The target is a GNAT family acetyltransferase from Eubacteriales.

Target sequence: MIDLHGQAGLPYVNKGIYTGSYQGMRYRLRKKEEGEEKFLEAVIYPEPFCFEVTAEEEKEARDFPFTKEGFDGAVAWLNEQYEAQKERWEKARKGAWV

Starting minibinder sequence: SLEKKYEEYKKIADSGSKEIAEEIIDFLAEAAKGDAEPFNKAFDLAEIAINAYLLKNLDDEEISKEYRKRLAEISLKFKERMKAAQ

The two are predicted to dock like this:
């Protein structure tokens, strides 16, 4: 299960991009600004490539409020997507992307 | 062996050391010459090491941008090799 306590939080993603991986699922967290509003963008994508190299059709994104609650919501969503698409991630881990 | 190096780096990947992060990125570049499983394992360690180092240096966007660029370059080389091997 993904747990980012002690590794990343809202202050980190306010200044930078956090990427991580969990058993075939990769994810990216970053601040997303639209006009004066700030969002926390979470993206999931499969192994083995980094975000920049992964095909866009492999990426799924969801926005959350740029708040502590939104950050917790994003992490919960990552864990939900891990379980909901578990076969996808297991397939990616076993090299089924060729 | 890549497996031996993986086990050694796994123990120290989250140290927050720039030197360890640099060593693990070099390890990833070496793993990118081989198969997908060793590459994925090395990639995971590189992310841990970079994140641990960046957590100590939150104020430096340029460090973050540089590491992301290096990972992308390595990942692209790996992708190109996997395509060529089809």
């Amino acid at each position: 299960m993904i747990d980012l306590h002690g590794q990343a939080g809202l202050p980190y993603v306010n200044k930078g991009i956090y990427t991580g991986s969990y058993q075939g699922m990769r994810y990216r967290l970053r601040k997303k600004e639209e006009g004066e509003e700030k969002f926390l963008e979470a993206v999931i994508y499969p192994e083995p490539f980094c975000f920049e190299v992964t095909a866009e059709e492999e990426k799924e994104a969801r926005d959350f409020p740029f708040t502590k609650e939104g950050f917790d919501g994003a992490v919960a969503w990552l864990n939900e997507q891990y379980e909901a698409q578990k076969e996808r991630w297991e397939k990616a881990r076993k090299g089924a992307w060729v | 062996s890549l497996e031996k190096k993986y086990e050694e780096y796994k123990k120290i990947a989250d140290s927050g050391s720039k030197e360890i992060a640099e060593e693990i990125i070099d390890f990833l570049a070496e793993a990118a010459k081989g198969d997908a499983e060793p590459f994925n394992k090395a990639f995971d360690l590189a992310e841990i090491a970079i994140n641990a180092y960046l957590l100590k240096n939150l104020d430096d966007e340029e460090i973050s941008k540089e590491y992301r660029k290096r990972l992308a370059e390595i990942s692209l080389k790996f992708k190109e090799r996997m395509k060529a091997a089809q």

Every structure and every change in binding described here is a computed prediction, not a measurement.

## Round 1: F43L/A72K

In the starting binder, the first template, Phe43 rests on target Arg26 and Cys50, while Ala72 grazes target Cys50, Glu52 and Val53. In the F43L/A72K variant, the predicted interaction is greatly weakened, so the template stays.

Leu43 keeps the old partners and adds target Phe49, and Lys72 meets target Glu52, but binder Phe39 and Phe78 leave target Pro48. The ring at 43 may organize the surrounding aromatic packing, although neither mutation is tested alone.

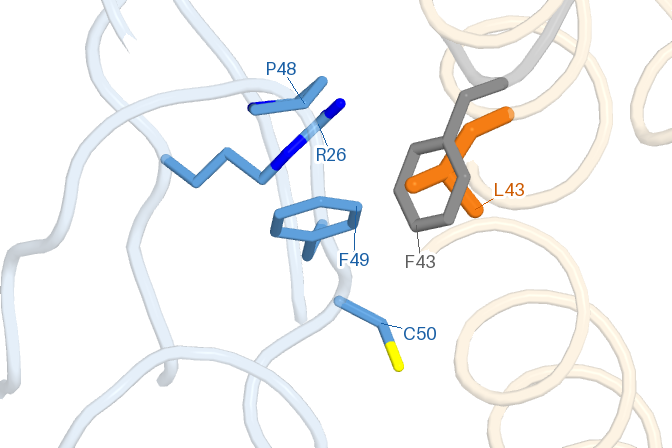
F43L near target Arg26, Pro48, Phe49 and Cys50, with the old side chain gray, the new one orange and target residues blue. These views use one predicted model apiece and draw its polar contacts as dashes; some don't hold up in repeat predictions, and the text doesn't count them.

## Round 2: N40E/R68M

Binder Asn40 hydrogen-bonds to target Arg26 and Glu47; binder Arg68 only brushes target Ile17 and Glu52. Our model estimates that N40E/R68M diminishes binding, and the pair is dropped.

Met68 touches target Ile17, but Glu40 loses the hydrogen bonds and sits near the negative charge of target Glu47. Repulsion without a compensating link to Arg26 is a plausible cost.

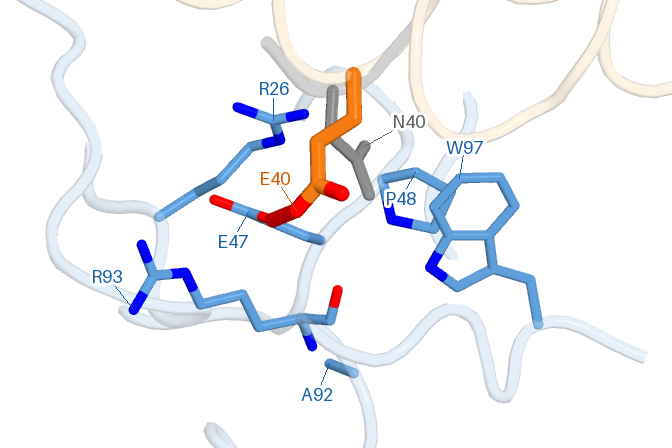
N40E near target Arg26, Glu47 and Pro48.

## Round 3: L54Y/L55I

Binder Leu54 and Leu55 both lie against target Tyr12. L54Y/L55I is expected to leave binding about as is, and the template stands.

Both replacements retain Tyr12, with Tyr54 also reaching target Lys15 and Gly16, and Ile55 target Gln7. Covering more of this patch apparently adds little.

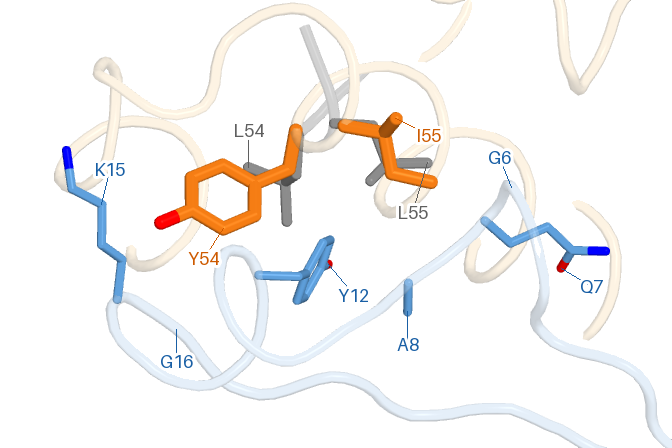
L54Y/L55I near target Gln7, Tyr12, Lys15 and Gly16.

## Round 4: L54I/K77L

Binder Leu54 touches target Tyr12, whereas Lys77, on binder helix 4, has no lasting target contact. The binder bearing L54I/K77L is predicted to stick better than the template and replaces it.

Ile54 stays on Tyr12, Leu77 remains unengaged, and binder Leu58 gains target Lys15. These small differences do not clearly explain the gain or assign it to either mutation.

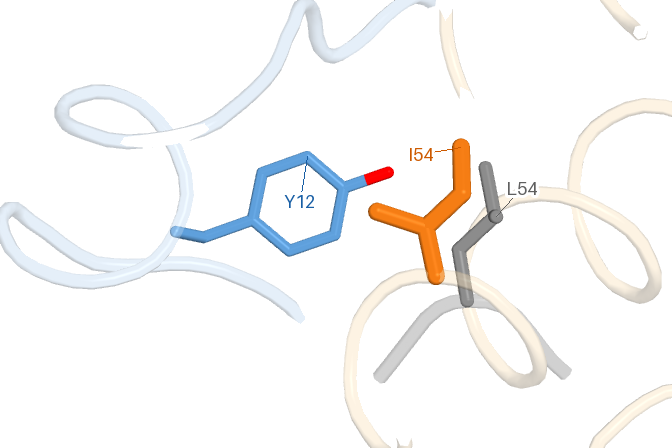
L54I beside target Tyr12.

## Round 5: I54L/S64Y

Binder Ile54 sits on target Tyr12, and binder Ser64 hardly reaches target Ile17. When I54L/S64Y is applied, modelled binding should strengthen, and this variant becomes the template.

Tyr64 lies against Ile17, binder Arg68 settles on target Glu52, and the restored Leu54 only skims Tyr12. The likely benefit is an aromatic ring covering a hydrophobic side chain that serine cannot, though the reversion may also contribute.

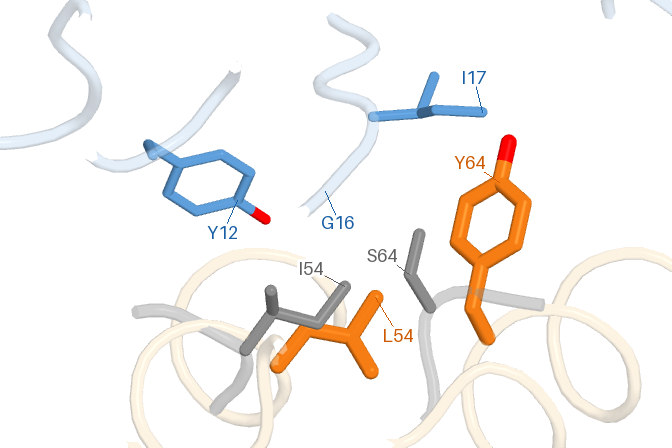
I54L/S64Y near target Tyr12, Gly16 and Ile17.

## Round 6: E47Y/Y64W

Binder Glu47 lies over a target strand at Thr19 and Gly20, hydrogen-bonding to Thr19 and Ser21; binder Tyr64 covers target Ile17. In the E47Y/Y64W variant, the computed interaction is sharply weakened, and neither mutation is kept.

Trp64 still covers Ile17. Tyr47 loses the hydrogen bonds and leans on target Arg26, which gives up its polar links to binder Asn40 and Asp44. The bulky ring probably disrupts this network.

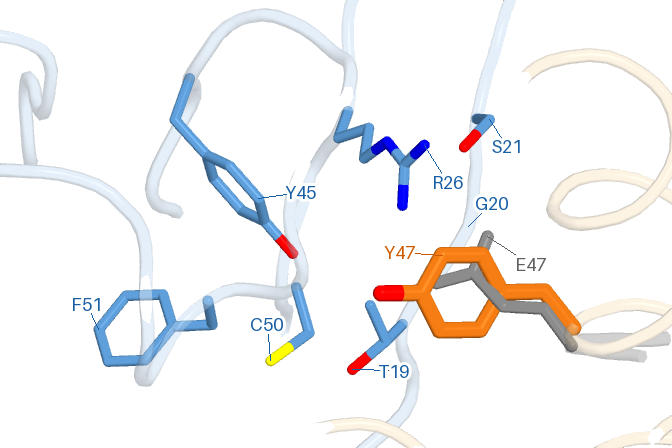
E47Y near target Thr19, Gly20, Ser21 and Arg26.

## Round 7: E47L/L76F

Binder Glu47 bonds to target Thr19 and Ser21, and binder Leu76 contacts target Val53. Our model estimates that E47L/L76F greatly diminishes binding, so the template is retained.

The variant cannot be placed reliably on the target, leaving no contacts to interpret. Leucine's inability to form side-chain hydrogen bonds is one possible cause.

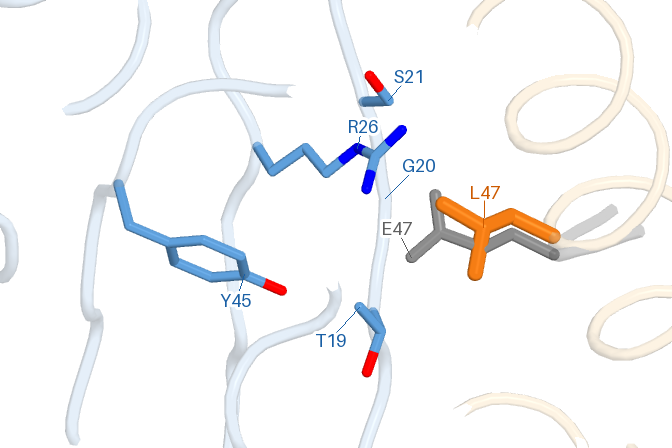
E47L with target Thr19, Gly20, Ser21 and Arg26.

## Round 8: F43E/L55I

Binder Phe43 lies against target Arg26 and Cys50, and binder Leu55 against target Tyr12. When F43E/L55I is introduced into the template, predicted binding is weakened, and the pair is set aside.

Glu43 keeps the same neighbors and Ile55 adds target Lys15 and Gly16, but binder Glu47 loses target Gly20 and Ser21. Despite the nearby arginine, position 43 seems better served by a broad nonpolar ring than by an acid.

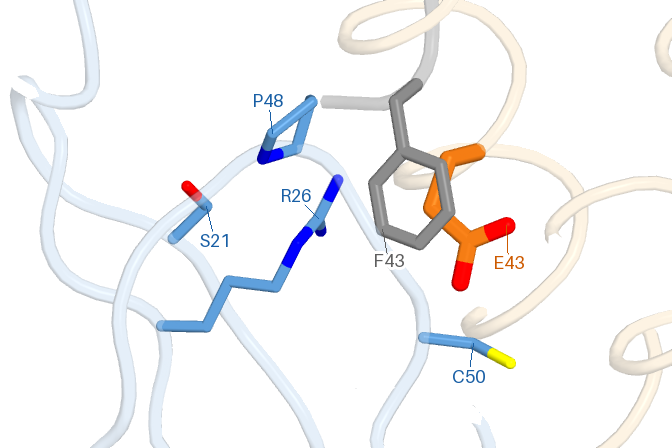
F43E near target Ser21, Arg26, Pro48 and Cys50.

## Round 9: E47N/Q86I

Binder Glu47 spans target Thr19 to Ser21, and the binder's terminal Gln86 touches target Val98. E47N/Q86I is expected to weaken binding severely and is not adopted.

Ile86 retains Val98. Asn47 still bonds to Thr19 but loses Gly20 and Ser21, suggesting that polarity is insufficient without glutamate's reach or charge.

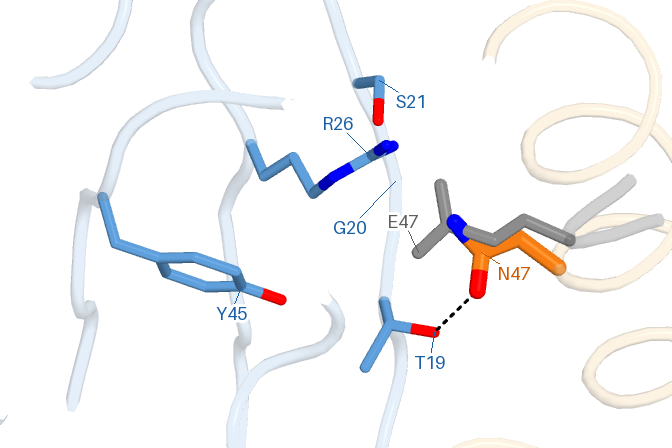
E47N near target Thr19, Gly20 and Ser21.

## Round 10: A46M/K79Y

Binder Ala46 has no persistent target partner, while binder Lys79 lies along target Phe49. The binder bearing A46M/K79Y is predicted to stick far worse than the template, which stays.

Met46 also finds no partner, Tyr79 keeps Phe49, and binder Arg68 loses a hydrogen bond to target Thr19. The contacts hardly explain so large a drop; added bulk might disturb the binder's own helix packing.

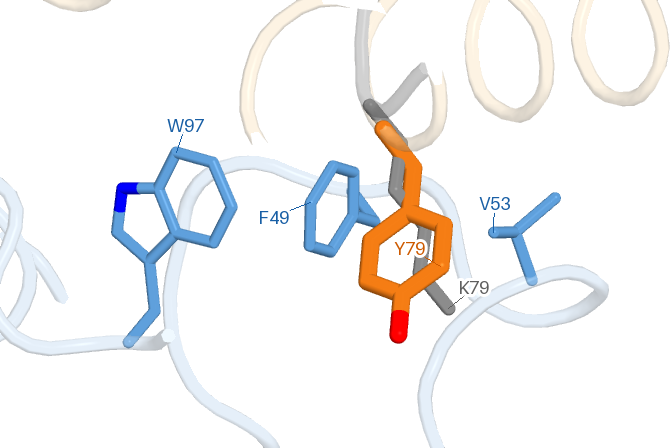
K79Y near target Phe49, Val53 and Trp97.

## Round 11: N51Y/L71F

Binder Asn51 touches target Tyr18 and hydrogen-bonds to the backbone of target Thr19; binder Leu71 grazes target Cys50. When N51Y/L71F is applied, modelled binding should weaken greatly, so the template is unchanged.

Tyr51 contacts target Tyr12 and Tyr18 but forfeits the backbone bond, while Phe71 still only grazes Cys50. Binder Glu47 also loses target Gly20 and Ser21, so a ring at 51 may unsettle helix 3 on the strand.

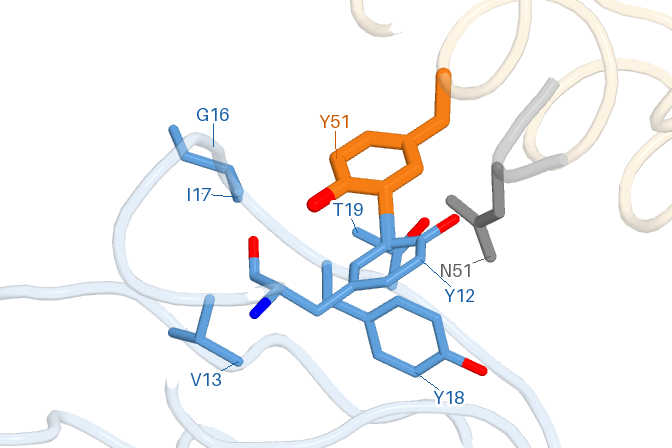
N51Y near target Tyr12, Tyr18 and Thr19.

## Round 12: L58E/A72K

Leu58, in a binder loop, rests on target Tyr12 and Lys15; binder Ala72 skims target Cys50, Glu52 and Val53. When L58E/A72K is introduced, predicted binding is left essentially unchanged, and the template is kept.

Glu58 disengages, but binder Asp59 takes up Lys15, and Lys72 replaces binder Arg68 in packing against Glu52. These exchanges may offset each other. Tolerance of A72K here also points toward F43L as the liability in round 1.

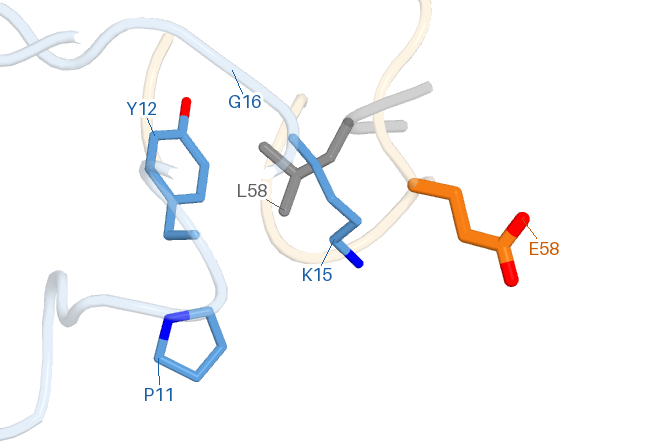
L58E near target Pro11, Tyr12, Lys15 and Gly16.

## Round 13: Y64I/Q86I

Binder Tyr64 covers target Ile17, and binder Gln86 meets target Val98. In the Y64I/Q86I variant, the predicted interaction is much weakened, and both mutations are discarded.

Ile86 keeps Val98, whereas Ile64 has no stable hold on the target. Losing Ile17 is the likelier cause, but Q86I also accompanies the large drop in round 9 and cannot be cleared.

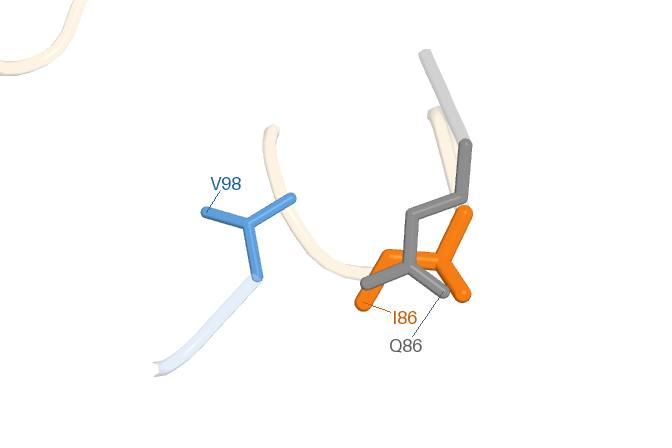
Q86I beside target Val98.

## Round 14: A36L/N40D

Binder Ala36 brushes target Trp97, and binder Asn40 bonds to target Arg26 and Glu47. Our model estimates that A36L/N40D does not appreciably change binding, so the template stands.

Leu36 reaches target Pro48 as binder Phe78 leaves it. Asp40 forms a salt bridge with Arg26, unlike Glu40 earlier, but also faces the like charge of target Glu47. Gains and costs may cancel.

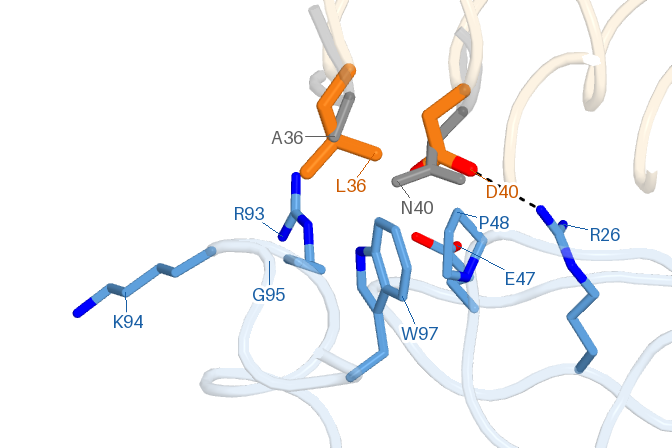
A36L/N40D near target Arg26, Glu47, Pro48 and Trp97.

## Round 15: E47H/R68M

Binder Glu47 bonds to target Thr19 and Ser21; binder Arg68 also bonds to Thr19 and forms a salt bridge with target Glu52. E47H/R68M is expected to weaken binding greatly and is not carried forward.

His47 rests on the strand without hydrogen bonds, Met68 scarcely reaches Thr19, and target Arg26 loses its polar links to binder Asn40 and Asp44. Losses at both positions probably contribute.

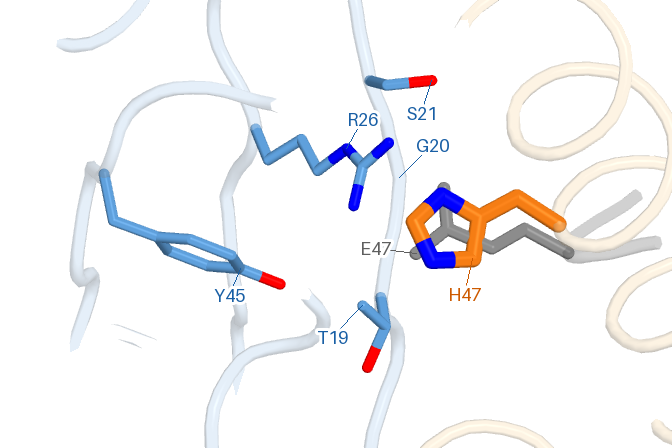
E47H near target Thr19, Gly20, Ser21 and Arg26.

## Round 16: A36L/D44E

Binder Ala36 has only glancing contact with target Trp97; binder Asp44 forms a salt bridge with target Arg26, close to target Glu47. The binder bearing A36L/D44E is predicted to stick better than the template and takes its place.

Leu36 lies against target Pro48 and Lys94. Glu44 trades the salt bridge for contact with target Ser21, whose backbone gains a hydrogen bond with binder Glu47. Since A36L with N40D is neutral, the gain may reflect better seating on the strand, or leucine's packing paying off when Asn40 is retained.

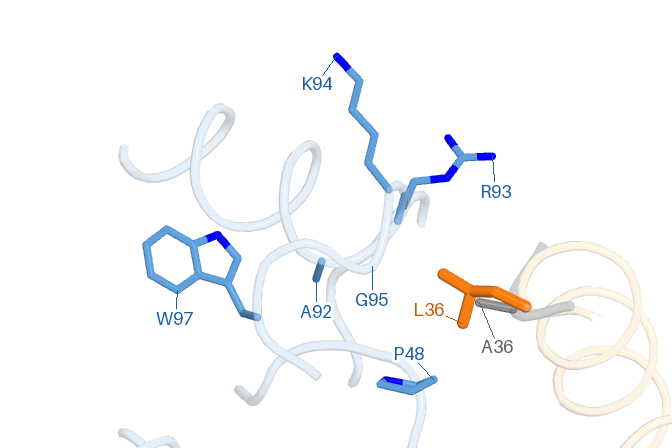
A36L near target Pro48, Lys94 and Trp97.

## Round 17: F43L/E47Q

Binder Phe43 now contacts target Arg26, Phe49 and Cys50, while binder Glu47 bonds to the side chain and backbone of target Ser21. When F43L/E47Q is applied, modelled binding should weaken, so the template stays.

Gln47 keeps the side-chain bond but loses the backbone one. Leu43 retains its neighbors, yet binder Phe78 leaves target Pro48, as in round 1. Either loss could account for the decline.

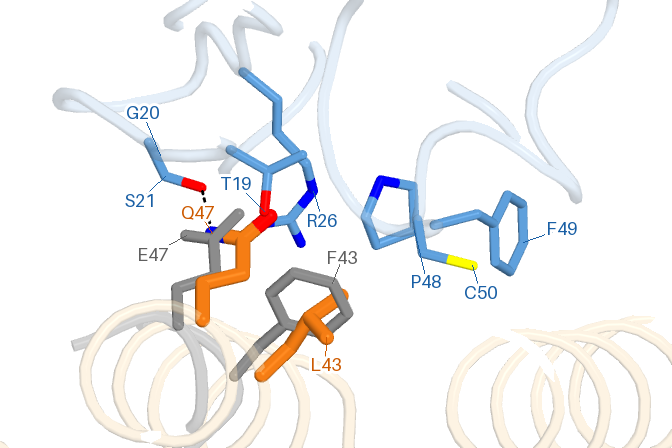
F43L/E47Q near target Thr19, Ser21, Arg26, Phe49 and Cys50.

## Round 18: N51F/L71W

Binder Asn51 touches target Tyr18 and bonds to the target backbone at Thr19; binder Leu71 just reaches target Cys50. When N51F/L71W is introduced into the template, predicted binding is weakened, and the pair is dropped.

Phe51 spreads across target Gln7, Ala8, Tyr12 and Tyr18, Trp71 settles on Cys50, and binder Leu54 loses Tyr12. As with Tyr51, wider packing apparently fails to repay the lost backbone hydrogen bond.

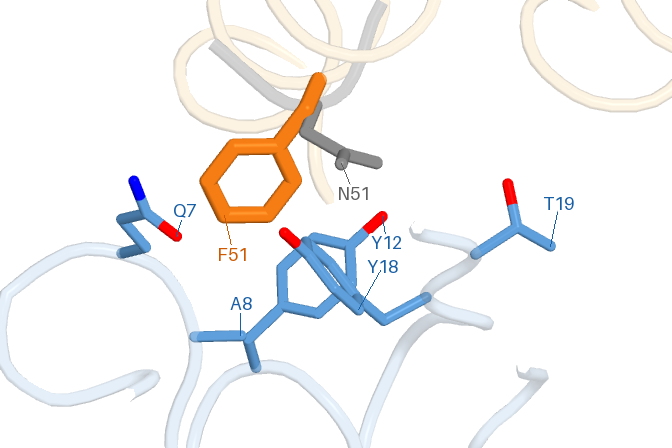
N51F near target Gln7, Ala8, Tyr12, Tyr18 and Thr19.

## What the predictions favor

The best design is the round 16 template, carrying A36L/D44E/S64Y/K77L. It is predicted to bind far better than the start, with a confidently modelled interface.

Final sequence: SLEKKYEEYKKIADSGSKEIAEEIIDFLAEAAKGDLEPFNKAFELAEIAINAYLLKNLDDEEIYKEYRKRLAEISLLFKERMKAAQ

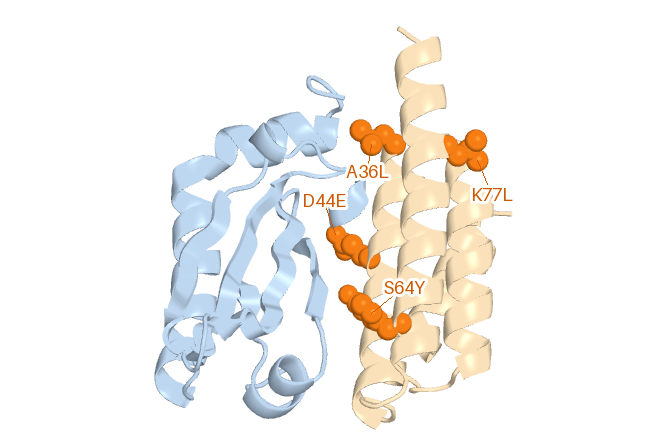
The whole final complex, with the target pale blue, the binder pale orange and side chains that differ from the start as orange spheres.

The predictions favor precise polar contacts between binder helix 3 and the target strand from Tyr18 to Ser21: a long, hydrogen-bonding glutamate at 47 and a compact amide at 51. Every variant replacing either fares worse, although each carries a second mutation. Nearby, neutral Asn40 on the binder suits the opposite charges of target Arg26 and Glu47, and binder Glu44 supports contact with Ser21.

Around this polar center, they favor nonpolar packing. Binder Phe39, Phe43 and Phe78 cover the target loop from Pro48 to Cys50, with Leu36 extending the patch. A ring at binder position 64 reaches target Ile17, and binder Leu76 meets target Val53. Binder positions 54, 55 and 58, around target Tyr12, appear more forgiving, and the role of binder Leu77 is unresolved.

The predictions argue against shorter, aromatic or nonpolar replacements at binder position 47, rings at 51, leucine or glutamate at 43, and an acid at 40 that cannot pair with target Arg26. Added bulk at 46 and 79 together is also disfavored, as is extra packing bought at the cost of hydrogen bonds to the target strand.